The target was a Cnn_1N domain-containing protein from Strongyloidea.

Target sequence: MLMDPTIDVVGYEEVGLTEEYNEGAGPSSMPSFISSDTREVISGNMFRELKGENAYLKEQLHASVLRAKQLEGLLIQRNSQVKKLVSENLQLSMKCRKLMTFMTEEEAREAL

Starting binder sequence: MSSKEKSNKEQFKDIFKKLKSNRDEIRSLRKQNREIAGANPDTGLWDDVLDAIDEDLDDIREYIRRSF

In silico complex, binder last:
Amino acid sequence: MLMDPTIDVVGYEEVGLTEEYNEGAGPSSMPSFISSDTREVISGNMFRELKGENAYLKEQLHASVLRAKQLEGLLIQRNSQVKKLVSENLQLSMKCRKLMTFMTEEEAREAL
Amino acid sequence: MSSKEKSNKEQFKDIFKKLKSNRDEIRSLRKQNREIAGANPDTGLWDDVLDAIDEDLDDIREYIRRSF
């Protein structure tokens, strides 16, 4: 977050703040002894930093969304594979149980 | 032409082996999913499936042991 509690930077707060500093963007949130031109430069720099952080976070979000989509597709594919194997095992299990009814005790014991 | 006919014993052996192989494959697929997805509620459902398959295999083994 831009606003590390330790604020800045740019460090101002220099002197003589007779008014409480606000996070608000309005002119009244800065000491009145700072010139209009200086305030514009400080605001511009903060805006560029925020814009850069926003761009970085958007790229991170986009990358995370793409990774999530890829993982979702992989999970769907693997779930389909598991369902197929489970269905096959149900059929094979029934066949095993049927075959057991035609086997002798020794044959069944040896087959395990 | 049928020199490849299998006895009931051989058929049972092959099928039981396939049941175990499929269980192992399902277990492997769940492991891979957990490595990618981490702790996920859906992986818990497939643990229940594996438990059911293991129970079925044990029932078959026990039936043979108890039936004789």

All structures and effects on binding below were computed predictions, plausible guesses rather than measurements.

The first variant gave the binder serine in place of Leu19, glutamine in place of Asn22 and glutamate in place of Gln32. All told, it was predicted to bind more weakly than the start, which remained the working design. Position 19 stopped packing against target Leu92 and Ser93, and position 22 left target Leu85. Glu32 formed a salt bridge with target Arg78, but the lost packing probably mattered more.

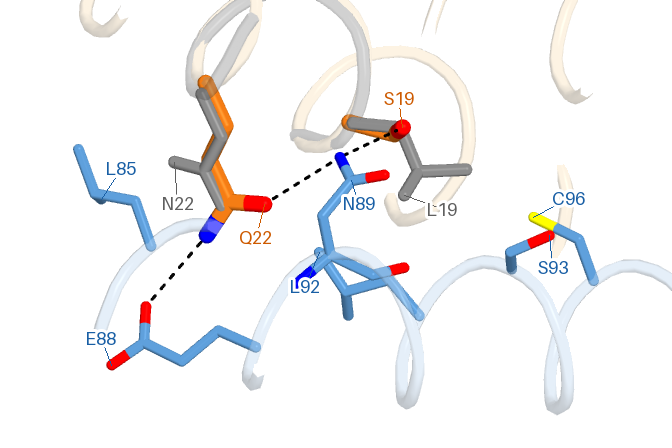
Glutamine in place of Asn22 and serine in place of Leu19, with old side chains gray, new ones orange and target residues, including Leu85, Asn89 and Leu92, blue. Only one of the repeated predictions is pictured each time, with dashes for its possible hydrogen bonds; the discussion ignores those that don't recur across predictions.

Lysine in place of Phe16, valine in place of Lys18 and serine in place of Leu19 were expected to leave the binder far less able to bind. The original residues had covered target Leu112, Leu92 and nearby positions. No reliable bound arrangement emerged, so the loss of nonpolar surface was only a possible cause.

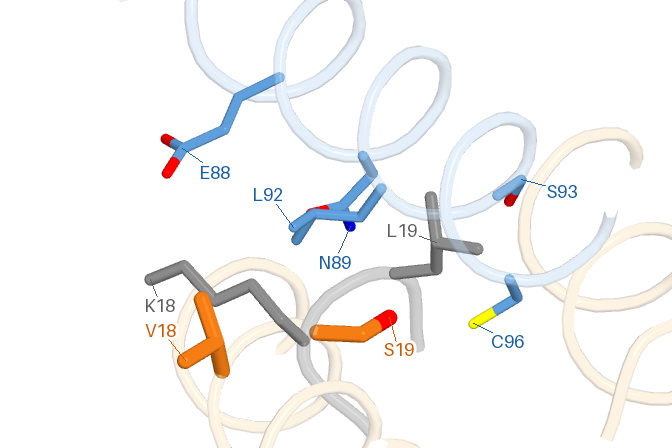
Serine in place of Leu19 and valine in place of Lys18, near target Asn89 and Leu92.

With leucine in place of Ile15, isoleucine in place of Asn22 and tyrosine in place of Val49, predicted binding stayed about the same. Leu15 lost target Leu92, and Ile22 lay against target Glu88 and Asn89 without the former hydrogen bonds, while Tyr49 reached target Val82. Gains and losses may have cancelled.

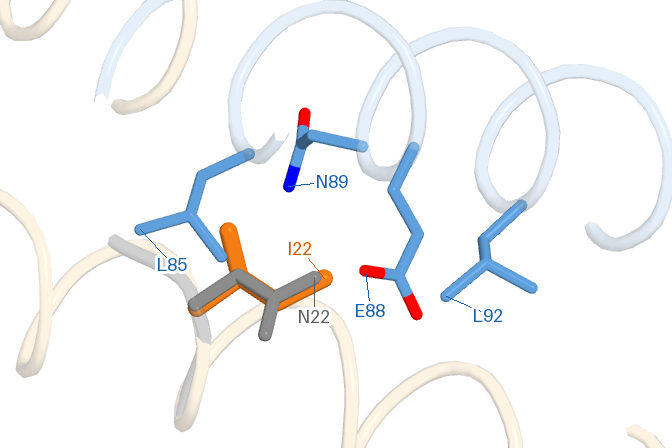
Isoleucine in place of Asn22, near target Leu85, Glu88 and Asn89.

The variant with arginine in place of Lys13 was predicted to keep the affinity of the working design. Lysine had only grazed target Ala111, and arginine only grazed target Glu110, so neither charge nor contact changed much.

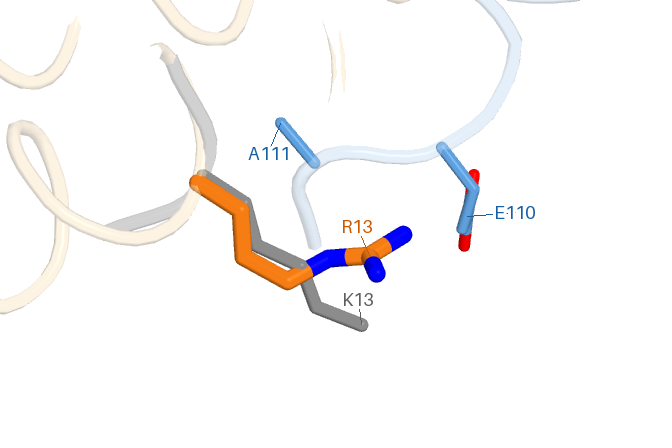
Arginine in place of Lys13, beside target Glu110 and Ala111.

Given leucine in place of Glu25, aspartate in place of Asn33 and leucine in place of Asp56, modelled binding dropped sharply, and the binder could not be placed with confidence. Binder Glu25 had rested on target Leu85, while binder Asn33 had hydrogen-bonded to target Arg78. Binder Asp56 had made a hydrogen bond to target Ser93 and a salt bridge with target Arg97, neither of which a leucine side chain can supply. Any of the replacements could have been responsible.

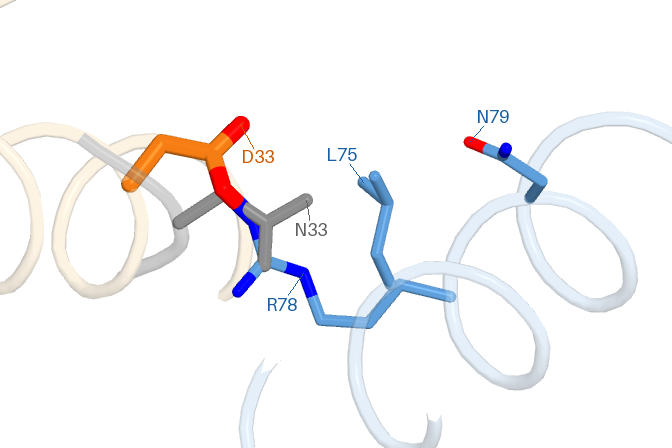
Aspartate in place of Asn33, near target Leu75, Arg78 and Asn79.

Next came valine in place of Phe68; computed affinity roughly matched the working design. The binder's last residue exchanged contacts with target Thr104, Glu105 and Ala108 for one with target Arg109, suggesting that this end did not need an aromatic ring.

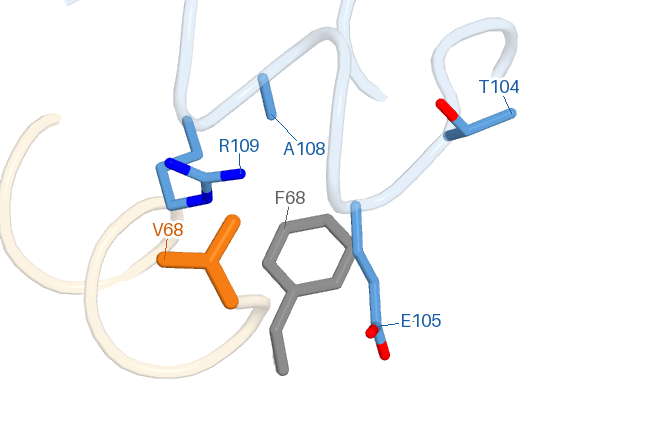
Valine in place of Phe68, near target Thr104, Glu105, Ala108 and Arg109.

Another variant combined glutamate in place of Leu19, asparagine in place of Arg23 and tyrosine in place of Phe68. Overall, it was predicted to bind more weakly. Asn23 gained a hydrogen bond to target Asn89, but the binder shifted, its Asp56 lost the bond to target Ser93, and Tyr68 found no lasting partner. Placing a charge against target Leu92 was a plausible cost.

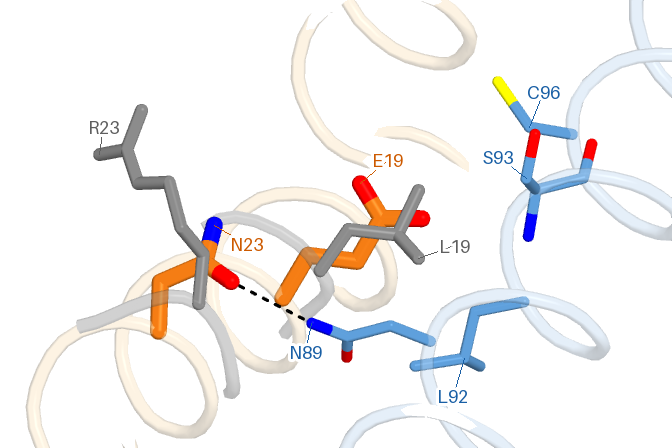
Glutamate in place of Leu19 and asparagine in place of Arg23, near target Asn89, Leu92 and Ser93.

Tyrosine in place of Leu29 was expected to leave the binder about as able to bind as before. The ring lay against target Arg78, Gln81 and Val82, just as leucine had. The starting sequence was still the working design.

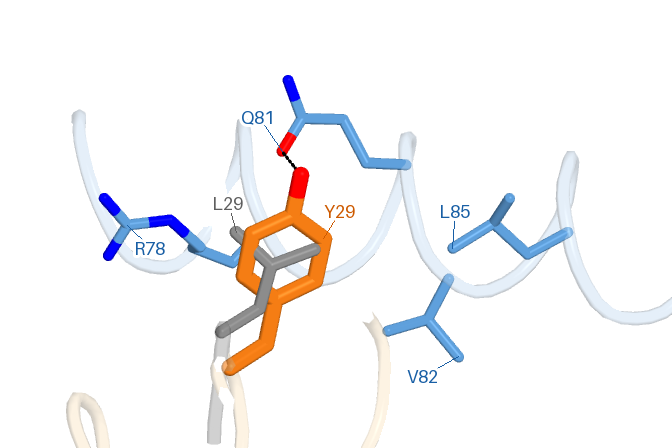
Tyrosine in place of Leu29, with target Arg78, Gln81 and Val82.

When the binder received proline in place of Lys9, tyrosine in place of Leu29 and glutamate in place of Tyr63, predicted binding went up, and this became the working design. Glu63 kept contact with target Met100 and added a salt bridge to target Arg97. Tyr29 now hydrogen-bonded to target Gln81, while position 9 gave up its salt bridge with target Glu110 and touched target Met103. The new charge pair was an attractive explanation, but it was never tested alone.

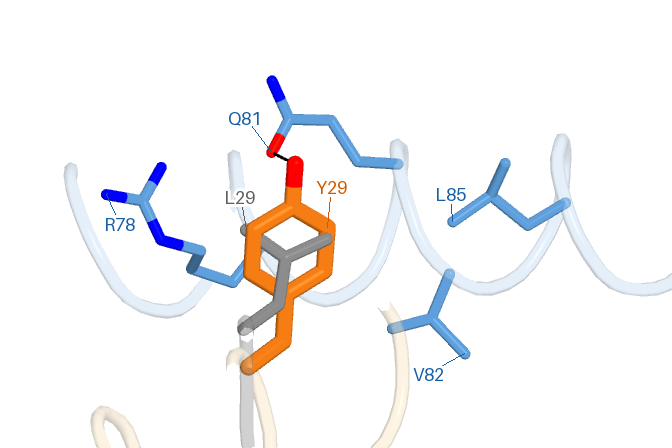
Tyrosine in place of Leu29, near target Arg78, Gln81, Val82 and Leu85.

The variant with leucine in place of Phe12 was predicted to lose affinity relative to this new working design. Phenylalanine had sat among target Cys96, Leu99, Met100, Met103 and Ala111. Leucine lost target Leu99, although it reached target Ala108 and Leu112. The broad ring presumably filled this nonpolar patch better, so touching more neighbours need not mean a better fit.

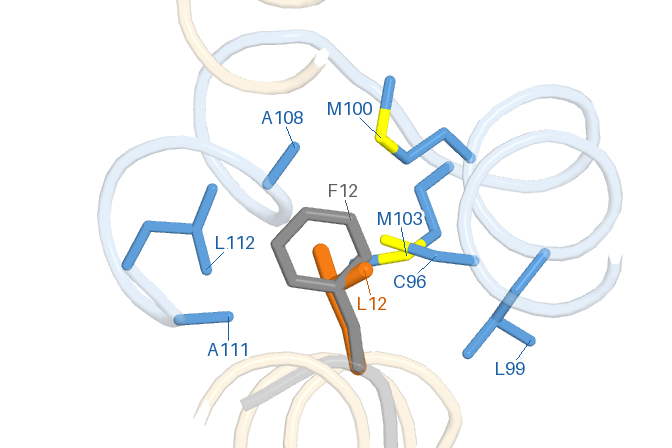
Leucine in place of Phe12, among target Cys96, Leu99, Met100 and Met103.

Given tyrosine in place of Phe68, modelled binding stayed level. The side chain moved from target Ala108 and Arg109 to target Glu105, again suggesting a tolerant chain end.

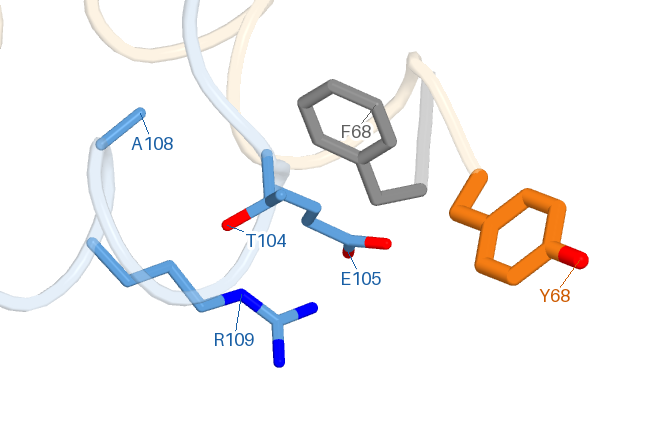
Tyrosine in place of Phe68, near target Glu105, Ala108 and Arg109.

The next variant carried valine in place of Lys18, leucine in place of Arg61 and glycine in place of Ile64; computed affinity was about unchanged. Val18 still touched target Leu92. Glycine gave up most of the packing against target Met100, Ala108 and Leu112, but Leu61 settled onto that same Leu112, perhaps compensating. None of these replacements was kept.

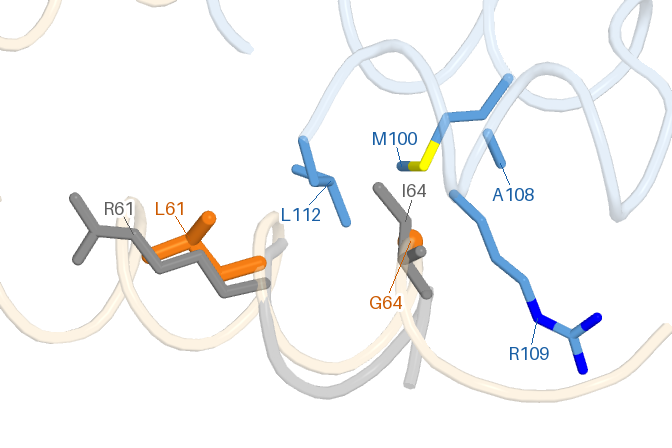
Glycine in place of Ile64 and leucine in place of Arg61, near target Met100, Ala108 and Leu112.

All told, the variant with leucine in place of Ile64 was predicted to bind more strongly, and it became the working design. Leucine retained target Met100, Ala108 and Leu112 and added Ala111, while binder Ile60 gained contact with target Ser93 and Cys96. Leucine is the same size as isoleucine but branches farther from the backbone, so the benefit probably came from shape.

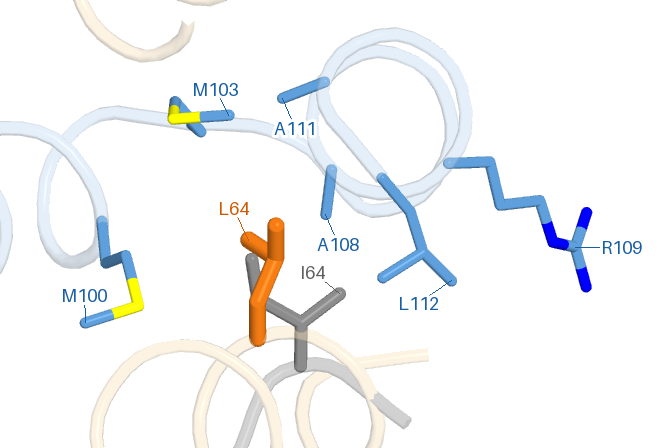
Leucine in place of Ile64, among target Met100, Ala108, Ala111 and Leu112.

Tyrosine in place of Trp46, in the loop between the binder's helices, was expected to leave it better able to bind, and was carried forward. Tyrosine lost contact with target Arg78 but kept target Val82 and the hydrogen bond to target Asn79, adding a bond to that residue's backbone. Binder Glu25 also gained a hydrogen bond to target Gln81. A smaller ring tipped with a hydroxyl seemed to suit this partly polar site.

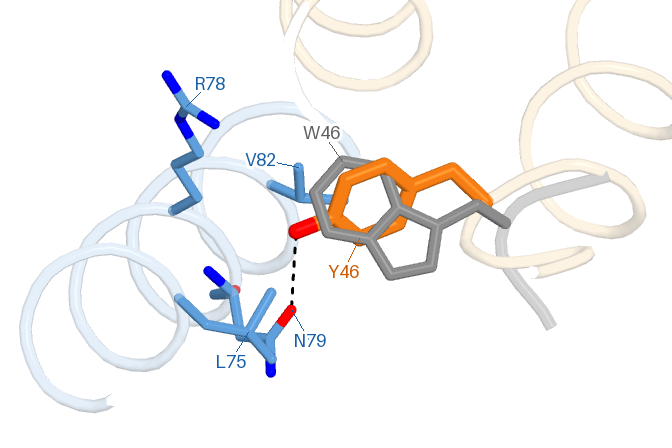
Tyrosine in place of Trp46, near target Arg78, Asn79 and Val82.

With leucine in place of Phe12, proline in place of Lys13 and lysine in place of Arg61, predicted binding went down steeply. Leu12 again lost target Leu99, Pro13 lacked lysine's hydrogen bond to the backbone of target Glu110, and Lys61 made no stable contact. Binder Leu64 also withdrew from target Ala108 and Ala111. Proline may have disturbed the first helix, adding to the cost already seen for Leu12.

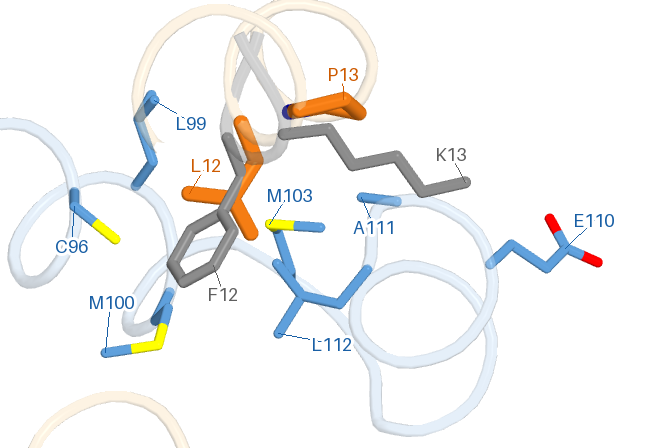
Leucine in place of Phe12 and proline in place of Lys13, near target Leu99, Met100, Glu110 and Ala111.

The variant with alanine in place of Pro9 was predicted to keep about the same affinity. Both residues lay against target Glu107, Glu110 and Ala111. Proline stayed in the working design, although its ring was apparently unnecessary.

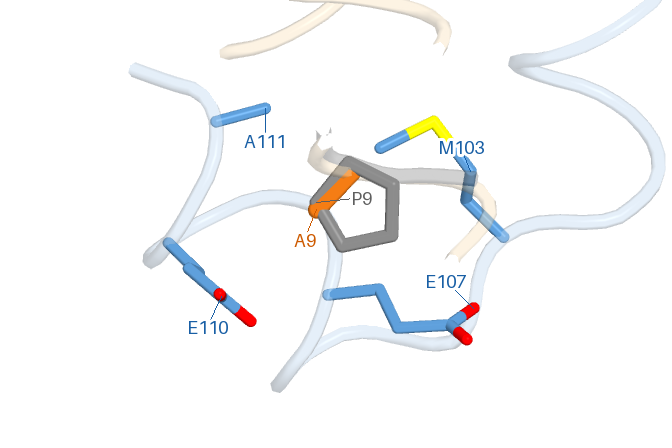
Alanine in place of Pro9, beside target Glu107, Glu110 and Ala111.

Given tryptophan in place of Asn22, modelled binding fell sharply, and no dependable complex was found. Asparagine, in the middle of the first helix, had fitted against target Leu85 and hydrogen-bonded to target Glu88 and Asn89. Since an earlier variant had tolerated isoleucine here, excess bulk was a likelier cause than lost hydrogen bonds alone.

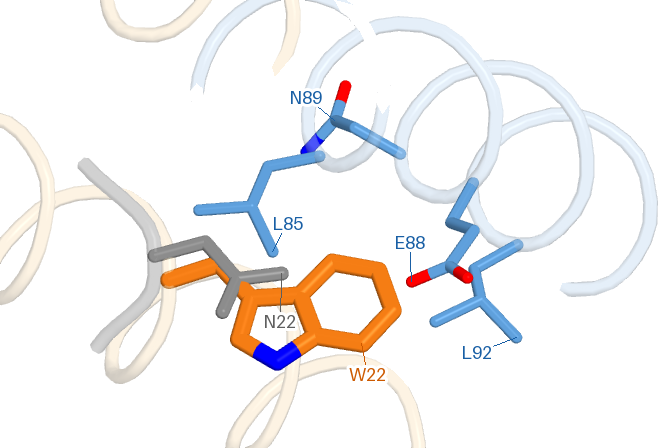
Tryptophan in place of Asn22, near target Leu85, Glu88 and Asn89.

A further variant had arginine in place of Gln11, histidine in place of Leu19 and valine in place of Ile26; computed affinity decreased. Arg11 made fuller contact with target Leu99 and His19 added a hydrogen bond to target Asn89, but the shorter Val26 lost target Val82. That loss, or a more polar side chain against target Leu92, may have outweighed the gains.

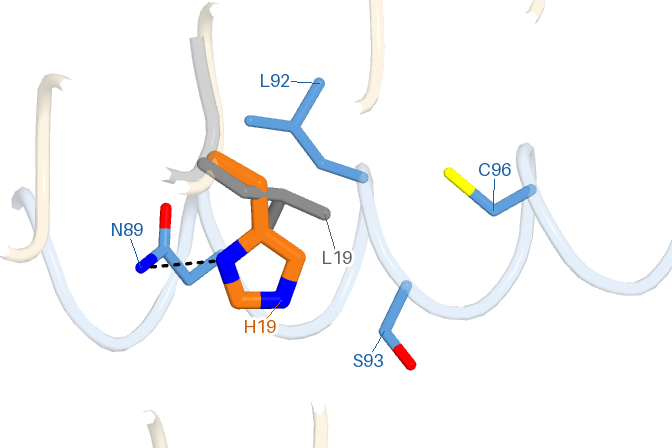
Histidine in place of Leu19, near target Asn89, Leu92 and Ser93.

The best design overall carried proline in place of Lys9, tyrosine in place of Leu29, tyrosine in place of Trp46, glutamate in place of Tyr63 and leucine in place of Ile64. It was predicted to bind far better than the start, with a confidently modelled interface.

Final binder sequence: MSSKEKSNPEQFKDIFKKLKSNRDEIRSYRKQNREIAGANPDTGLYDDVLDAIDEDLDDIREELRRSF

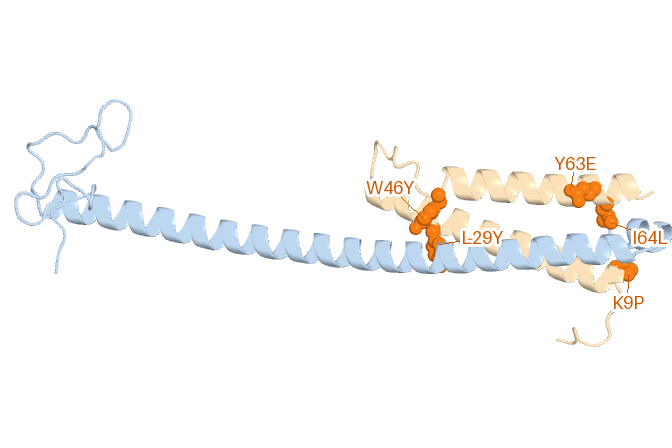
The final complex, with the target pale blue, the binder pale orange and side chains that differ from the start as orange spheres.

The predictions favored a binder that covered the target's nonpolar helical surface with well-fitted side chains. The clearest preferences, each from a single replacement, were phenylalanine at binder position 12 against target Cys96, Leu99 and Met100, leucine at 64 against target Ala108, Ala111 and Leu112, and tyrosine at 46 bonding to target Asn79. Binder position 22 called for a compact residue such as asparagine.

Less certainly, because the evidence came from combined replacements, they favored binder Leu19 against target Leu92, binder Ile26 against target Val82, and acidic residues at binder positions 56 and 63 facing target Arg97. Binder positions 9, 29 and 68 allowed some freedom. The changes to avoid in the binder were a bulky ring at 22 and a smaller side chain at 12, and probably also polar residues at 19 and proline at 13.